The target is a histidine kinase from Eubacteriales, and the sequence shown may be one domain of it.

Target sequence: MKLRRFDEVTQMFVVNAAQMAYLENAPKTQMMLQMFCELLRYFYKGDTQVLLSKELEALRNYIDIQKIRYGNRFDITYLNCSGFEDININHLSVIDFVDHILNNALVQYEGIIALTVEIKDTNGIFLRVILKKDMKKEEFSRPLAEMGDVNV

Starting binder, a minibinder of 92 residues: MEERERNRRLKEIAEEKLDRLEKVIERLDPEDRRIYRKVLRALRALVSYAARQADDDDEESPEAGYQVLLRLIEFLLEILGDDFIFDFFRRR

Co-folded model of the target and the binder:
């Protein structure tokens, strides 16, 4: 018997679970499992480099799932992201950065949180995240593109 | 009520299994741990949704959601907890 790849087996199991939710008359659970399946498909990509547009799409899906848990505990705004759709970045680098900031803030602070995710082009392309809580701001920044990424 | 008590027990079971899954994930190699931490956070969000269904006047039963999620969590505990199964499924 051939063993399947873990990512393939996990995705098939989630698809089956969504089908069972549909058959058991749980359409909202089915919808959430479909969103989860799309997210897993992206998380398990084998590529080390991805388009920023694909990473931002996956980030939005991940955040939508987090909003299910947290509701109005946080809001997120995306600024200046459309001009950079075709750059290559490390897979999951944007999602991990935002996830780290968001979840640390949710653990440490009980009030409403606002995040702004912005792409800046100042001596290189940077991801900027602004965290607002209680009228206080914190800013986090990291580079997104390496020298010579256009050669690959 | 029986339904409310059953849903509370299902929530407790799911949260316990998610806590066990977290311990398994934290022992993974850094590359895998990075991915599965996000998977875990998404699963916690789905369990939270099922918990809120008990408070809504929604036709969907929270029990159906919990049972489906528990099957998924148990599957992940099984395959991530067996190093032979996990390594065999991963390509390098």
């Amino acid at each position: 018997m051939k063993l399947r790849r873990f990512d393939e087996v996990t995705q098939m199991f989630v698809v089956n679970a969504a089908q069972m939710a549909y058959l058991e008359n749980a359409p909202k659970t089915q919808m959430m499992l479909q969103m989860f399946c799309e997210l897993l498909r992206y998380f398990y990509k084998g590529d080390t480099q991805v388009l920023l547009s694909k990473e931002l799409e996956a980030l939005r899906n991940y955040i939508d799932i987090q909003k299910i848990r947290y509701g109005n505990r946080f809001d997120i705004t995306y600024l200046n992201c459309s001009g950079f759709e075709d750059i290559n970045i490390n897979h999951l680098s944007v999602i991990d950065f935002v996830d780290h900031i968001l979840n640390n803030a949710l653990v440490q602070y009980e009030g409403i949180i606002a995040l702004t995710v912005e792409i800046k082009d100042t001596n290189g392309i940077f991801l900027r995240v602004i965290l607002k809580k209680d009228m206080k701001k914190e800013e986090f920044s990291r580079p997104l593109a390496e020298m010579g990424d256009v050669n690959v | 009520m029986e339904e409310r008590e059953r849903n509370r027990r299902l929530k407790e079971i799911a949260e316990e299994k998610l806590d066990r899954l977290e311990k398994v994930i934290e022992r993974l190699d850094p590359e895998d741990r990075r991915i599965y931490r996000k998977v875990l956070r998404a699963l916690r969000a789905l369990v939270s949704y099922a918990a809120r269904q008990a408070d809504d006047d929604d036709e969907e039963s929270p029990e159906a959601g919990y049972q489906v999620l528990l099957r998924l969590i148990e599957f992940l505990l099984e395959i991530l907890g067996d190093d032979f199964i996990f390594d065999f499924f991963r390509r390098r």

Every structure and every change in binding described here is computed, not measured, so whether any of these designs really binds is unknown.

The starting binder is the first parent sequence, and the first candidate carries I35W, on the binder's helix 2. Model output for I35W: impaired binding to the target. In the parent sequence, Ile35 rests against Tyr44 of the target. With tryptophan there, the model no longer places the interface reliably, so new contacts cannot be read. The much larger side chain may simply not fit. The parent sequence is kept.

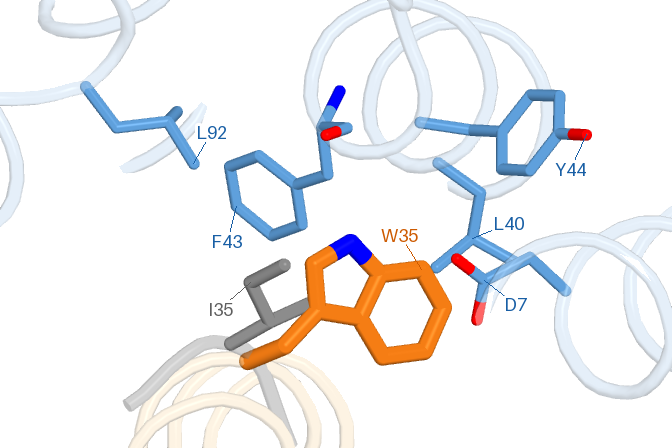
I35W on the binder, with the old side chain in gray, the new one in orange and target residues Asp7, Leu40, Phe43, Tyr44 and Leu92 in blue. The close-ups each come from a single predicted structure, whose polar contacts are dashed; some don't hold up in repeat predictions, and the text doesn't count them.

The next candidate carries A42H, also on helix 2. Binding of this binder to the target, given A42H, is predicted to drop. Ala42 is a small residue set against Phe36 of the target. Histidine is bulkier and more polar, and the model again finds no dependable arrangement for it. A likely reason is that there is little room beside Phe36. The parent sequence does not change.

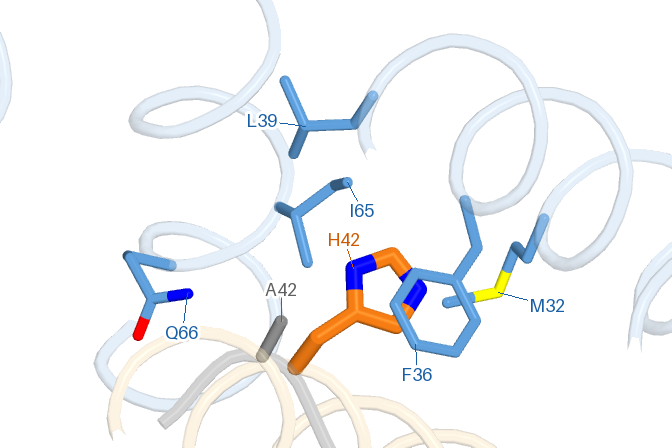
A42H on the binder, with target residues Met32, Phe36, Leu39, Ile65 and Gln66.

R34N shortens a charged side chain near the start of helix 2. Variant R34N, modelled against the target: no real change in predicted affinity. Arg34 forms a salt bridge with the target's Asp96, whereas Asn34 is neutral and keeps only a marginal contact with it. Losing the charge pair at so little cost suggests that it adds little to predicted binding. The swap is not carried forward.

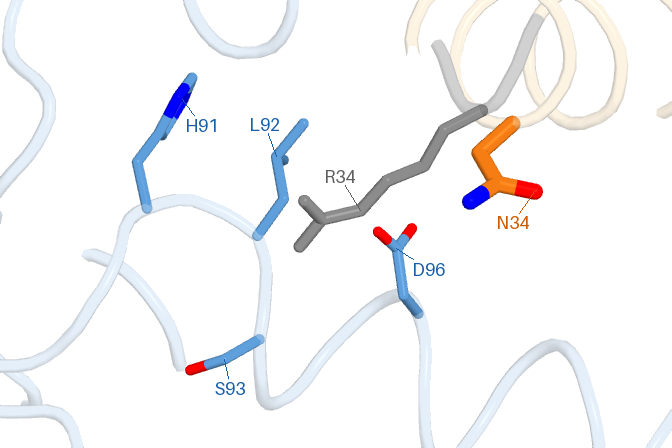
R34N on the binder, with target residues His91, Leu92, Ser93 and Asp96.

I79Q places a polar side chain on helix 3, where the binder faces Phe6 of the target. Model output for I79Q: improved binding to the target. Gln79 still lies against Phe6, as Ile79 does. Elsewhere, the binder's Asp32 gains a contact with the target's Leu3, while Tyr36, Leu80 and Phe89 lose theirs with Phe6. That is a net loss of listed contacts, so they do not explain the gain. I79Q is carried forward, and the design containing it becomes the parent sequence.

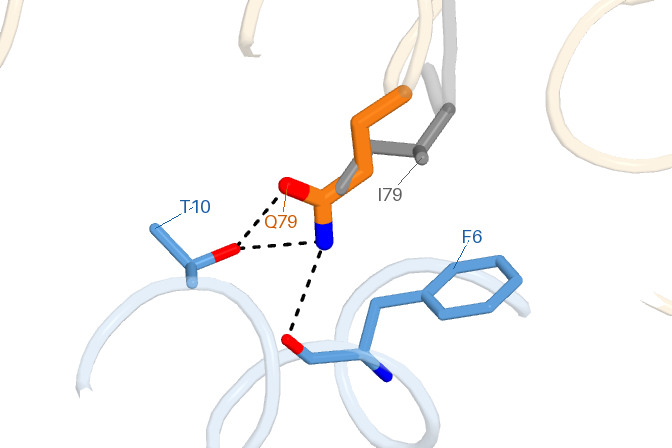
I79Q on the binder, with target residues Phe6 and Thr10.

Two swaps on helix 2 come together here, Y49L and R52A. Binding of this binder to the target, given the pair, is expected to drop. Tyr49 touches Lys28, Met32 and Ile68 of the target, and Leu49 keeps the last two. Arg52 hydrogen-bonds through its side chain to the backbone of Ile68, and Ala52 has no steady contact at all. The lost hydrogen bond may matter, but the pair does not show which swap is responsible. The parent sequence stands.

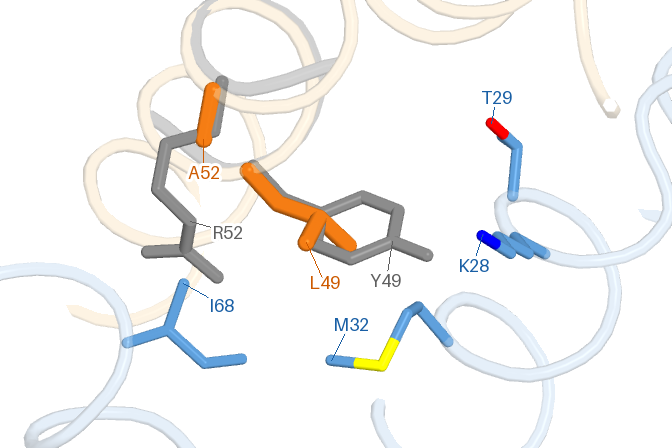
Y49L and R52A on the binder, with target residues Lys28, Thr29, Met32 and Ile68.

L80F enlarges a nonpolar side chain on helix 3. Variant L80F, modelled against the target: predicted affinity about level. Leu80 makes only a slight contact with the target's Leu3, while Phe80 sits against Phe6. One nonpolar contact replaces another, which may be why little changes. The parent sequence is retained.

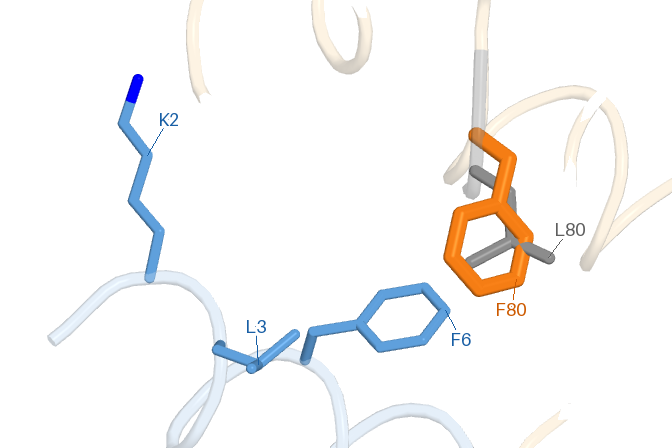
L80F on the binder, with target residues Lys2, Leu3 and Phe6.

A45S adds a hydroxyl group on helix 2, facing Ile65 of the target. Model output for A45S: essentially unaltered binding to the target. Ser45 keeps the contact with Ile65 and adds a side-chain hydrogen bond to that residue's backbone. Tyr36 of the binder also regains Phe6, while Arg71 loses the target's Met20. Serine is nearly as small as alanine, so it probably fits without disturbance, but the added bond brings no predicted gain. The parent sequence is unchanged.

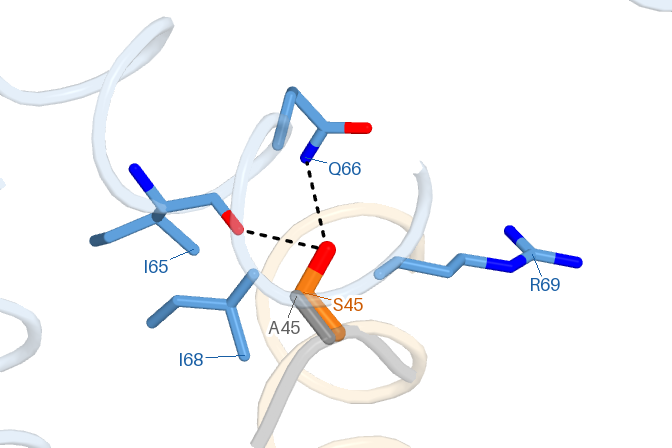
A45S on the binder, with target residues Ile65, Gln66, Ile68 and Arg69.

Y36I and K38E alter two neighboring contact residues on helix 2. Binding of this binder to the target, given both swaps, is predicted to drop sharply. Tyr36 touches Leu3 and Tyr44 of the target and hydrogen-bonds to Tyr44. Lys38 lies against Phe43, Tyr62 and Ile95 and forms a salt bridge with Asp96. With both replaced, the model gives no trustworthy interface. Glutamate would bring negative charge toward Asp96, a plausible source of trouble, but the two effects cannot be separated. Neither swap is kept.

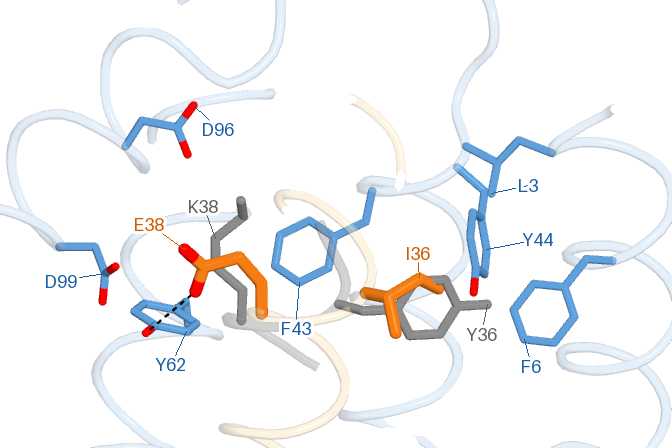
Y36I and K38E on the binder, with target residues Leu3, Phe6, Phe43, Tyr44, Tyr62, Asp96 and Asp99.

A42R returns to the small residue facing the target's Phe36. Variant A42R, modelled against the target: a large predicted loss in affinity. Once more the interface cannot be placed with confidence. Arginine is long and charged, and like histidine at this position it is far larger than alanine. Both results fit a site with no space for a bigger side chain. The parent sequence remains as it was.

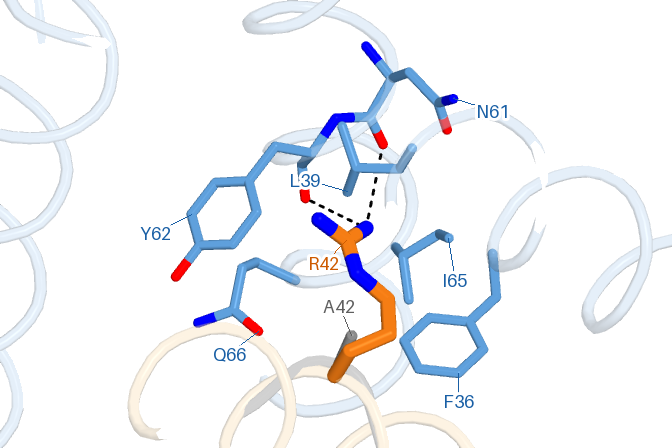
A42R on the binder, with target residues Phe36, Leu39, Asn61, Tyr62, Ile65 and Gln66.

V39E, on helix 2, is paired with R92Q, at the binder's last residue. Model output for V39E with R92Q: binding to the target much as before. Val39 sits among the target's Phe36, Leu40 and Phe43. Glu39 gives up Phe43 but hydrogen-bonds to Tyr44, while the binder's Tyr36 loses its own bond to Tyr44. Residue 92 has no steady contact in either form. One polar contact in exchange for another may explain the balance. Neither swap moves forward.

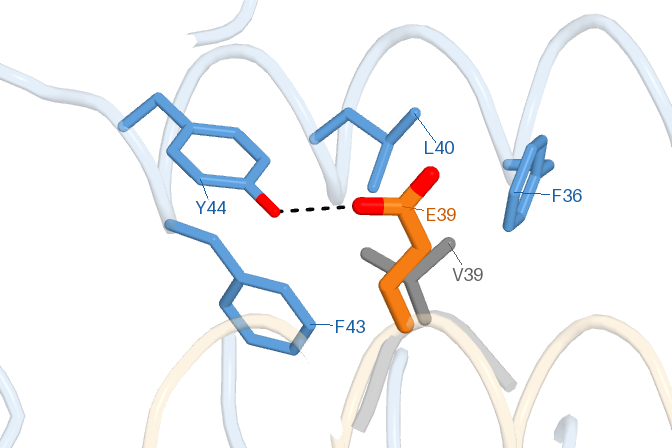
V39E on the binder, with target residues Phe36, Leu40, Phe43 and Tyr44.

R34H and R41Q together remove two arginines from helix 2. Binding of this binder to the target, given this pair, is expected to fall steeply. His34 stays beside Asp96 of the target and hydrogen-bonds to it. Gln41 keeps its backbone hydrogen bond to Gln66 and gains one to Arg69, but loses the salt bridge with Asp99 and the contacts with Asn103. Since R34N costs little, the loss at position 41 is the likelier cause, though this pair does not prove it. The parent sequence still holds both arginines.

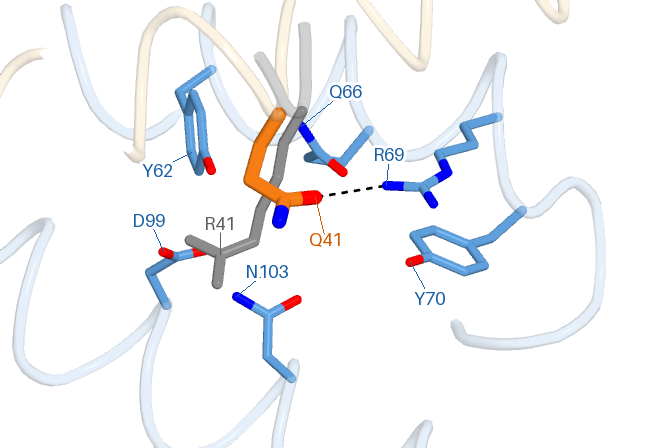
R41Q on the binder, with target residues Tyr62, Gln66, Arg69, Tyr70, Asp99 and Asn103.

Y49S on helix 2 is combined with F89R near the end of helix 3. Variant Y49S with F89R, modelled against the target: no clear change in predicted affinity. Ser49 keeps Met32 of the target but loses Lys28 and Ile68. Residue 89 makes no steady contact as phenylalanine or as arginine. The lost contacts at 49 appear to matter little, unless the two swaps offset each other. The parent sequence is kept.

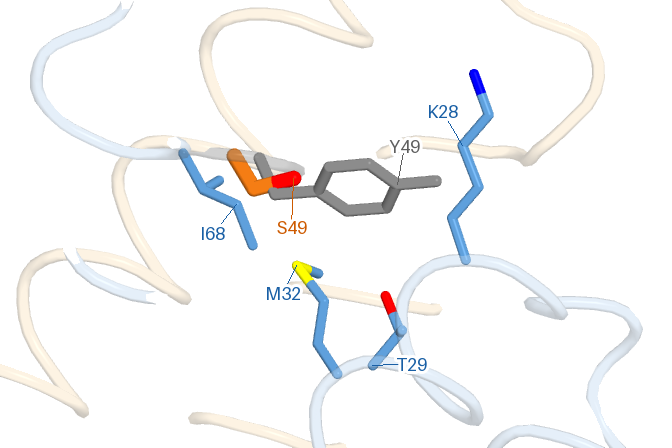
Y49S on the binder, with target residues Lys28, Thr29, Met32 and Ile68.

F89Y changes that same helix 3 position by a single hydroxyl group. Model output for F89Y: binding to the target nearly unaltered. Neither side chain has a steady contact with the target. Elsewhere, Tyr36 and Leu80 of the binder reach Phe6, and Arg71 forms a salt bridge with the target's Glu24, yet these additions bring no predicted gain. A residue this far from the target probably has little direct influence. The parent sequence does not change.

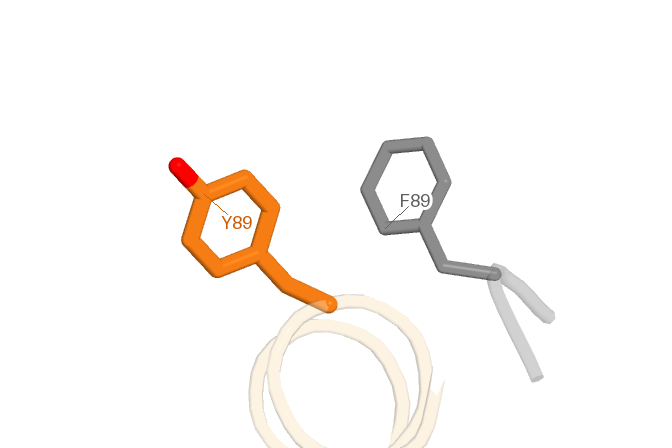
F89Y on the binder, with the old binder laid onto the new pose and no target residue close enough to be drawn.

R34Y and Y36F are both on helix 2. Binding of this binder to the target, given the two swaps, is predicted to drop. Tyr34 loses Asp96 of the target entirely. Phe36 keeps Tyr44 and gains Phe6, but without a hydroxyl group it cannot hydrogen-bond to Tyr44. Leu80 also gains Phe6. Either loss could contribute, and the pair does not settle which. The parent sequence is retained.

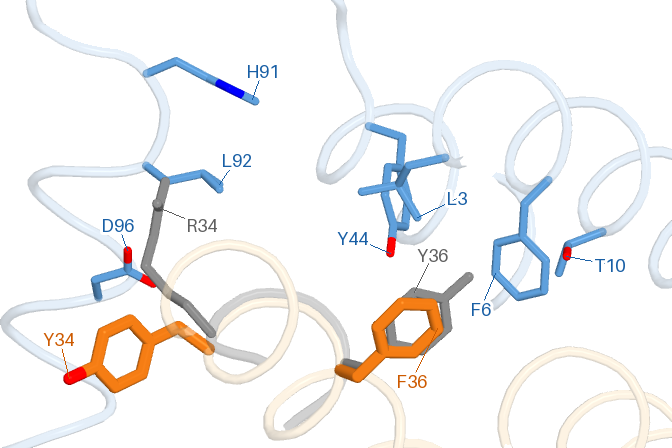
R34Y and Y36F on the binder, with target residues Leu3, Phe6, Thr10, Tyr44, His91, Leu92 and Asp96.

R41F tests position 41 alone, with an aromatic side chain in place of a charged one. Variant R41F, modelled against the target: a large predicted loss in affinity. Phe41 keeps the backbone hydrogen bond to Gln66, but its side chain loses the target's Asp99 and Asn103. New contacts from Arg34 to His91 and Leu92, and from Tyr36 to Phe6, do not make up for this. Phenylalanine cannot offer the positive charge that suits Asp99, which is the likely reason. The parent sequence keeps Arg41.

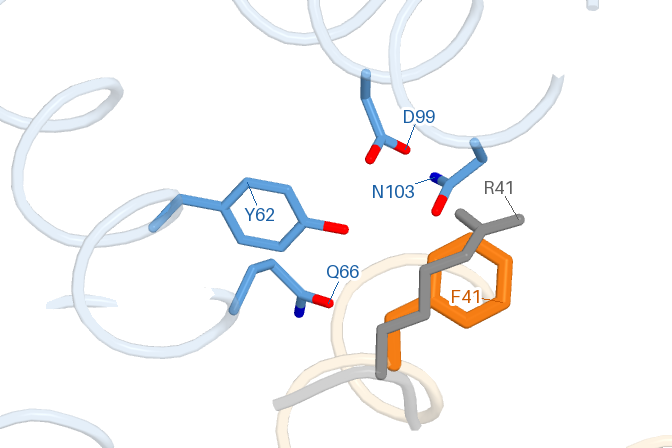
R41F on the binder, with target residues Tyr62, Gln66, Asp99 and Asn103.

Y49L reappears on helix 2, this time with D83L on helix 3. Model output for Y49L with D83L: greatly improved binding to the target. Leu49 keeps Met32 and Ile68 of the target and gives up Lys28. Asp83 has no steady contact, whereas Leu83 meets the target's Leu3, a nonpolar match that may help. Asp56 of the binder also gains a salt bridge with Lys28. Neither swap is tested alone, so the credit stays shared. Both are carried forward into the new parent sequence.

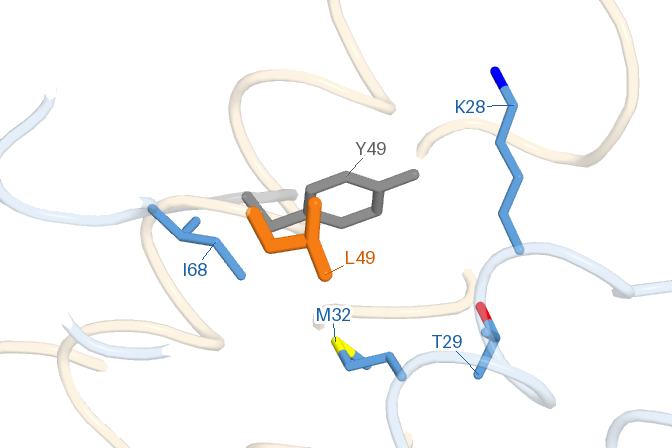
Y49L on the binder, with target residues Lys28, Thr29, Met32 and Ile68.

L72F enlarges a nonpolar residue in the middle of helix 3. Binding of this binder to the target, given L72F, is predicted to drop. Leu72 touches Phe13, Val14 and Phe36 of the target, and Phe72 touches all three plus Thr10 and Leu40. More contact does not mean better predicted binding here. The larger ring may crowd the site, and the binder's Gly65 and Val68 both lose contacts with Thr29. The parent sequence stands.

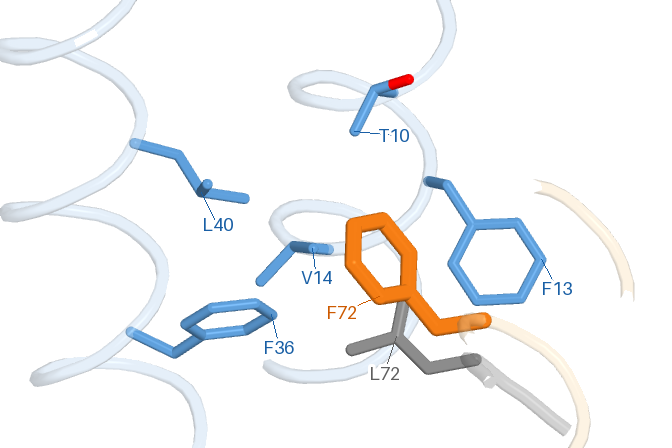
L72F on the binder, with target residues Thr10, Phe13, Val14, Phe36 and Leu40.

F86E puts a negative charge near the end of helix 3. Variant F86E, modelled against the target: predicted affinity about the same. Neither side chain touches the target steadily, which fits the small effect. Arg52 loses its packing against Ile68, with no clear penalty. The swap is not adopted.

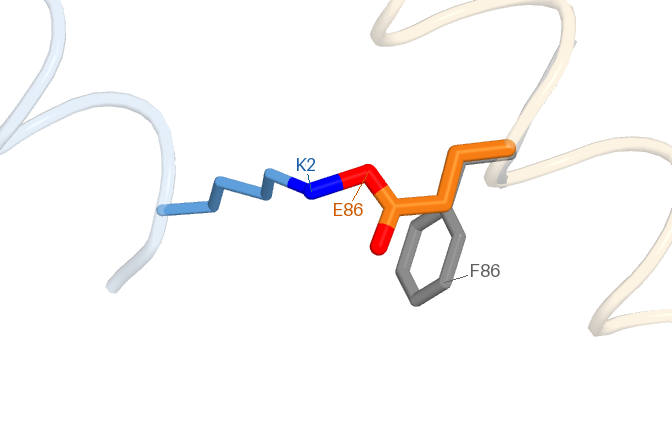
F86E on the binder, with target residue Lys2.

The overall best design is therefore the starting binder with I79Q, Y49L and D83L, and its predicted binding is far better than the starting binder's.

Best design: MEERERNRRLKEIAEEKLDRLEKVIERLDPEDRRIYRKVLRALRALVSLAARQADDDDEESPEAGYQVLLRLIEFLLEQLGDLFIFDFFRRR

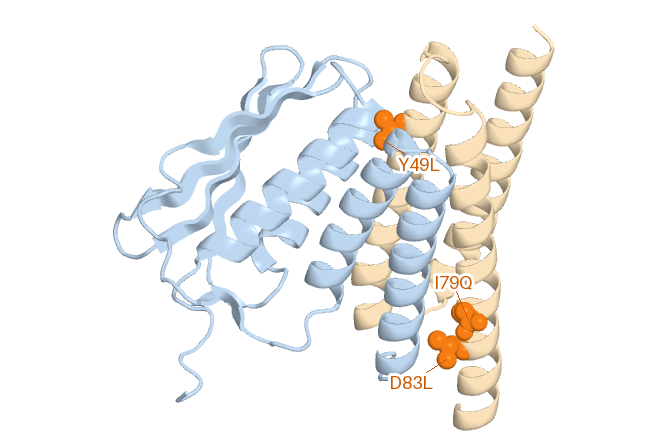
The whole complex, with the target in pale blue, the binder in pale orange and the side chains changed from the start, at positions 49, 79 and 83, as orange spheres.

What this target wants, as far as the predictions go, is a helix 2 that fits closely and carries positive charge in the right place. The clearest demand is for Arg41, facing Asp99 and Asn103: R41F alone is predicted to be very costly, and R41Q appears in another poor candidate. Position 42 favors a small residue beside Phe36, since both larger replacements do badly. Position 35 favors isoleucine over tryptophan against Tyr44.

Tyr36 and Lys38 are best kept, with some doubt because their swaps are tested only in company. Lys38 suits Asp96 by charge. Arg34 faces the same aspartate but can become asparagine at little predicted cost. Position 45 accepts serine, and position 39 seems to tolerate glutamate.

On helix 3, the predictions favor leucine over phenylalanine at 72 and glutamine over isoleucine at 79, beside Phe6. Leucines at 49 and 83 are favored as a pair, giving nonpolar contact with Met32 and Ile68 and with Leu3. Position 80 accepts leucine or phenylalanine, and positions 86 and 89 appear to matter little.

The things to avoid are bulk where helix 2 sits close to the target, loss of the positive charge at 41, and the assumption that more contacts must mean stronger predicted binding.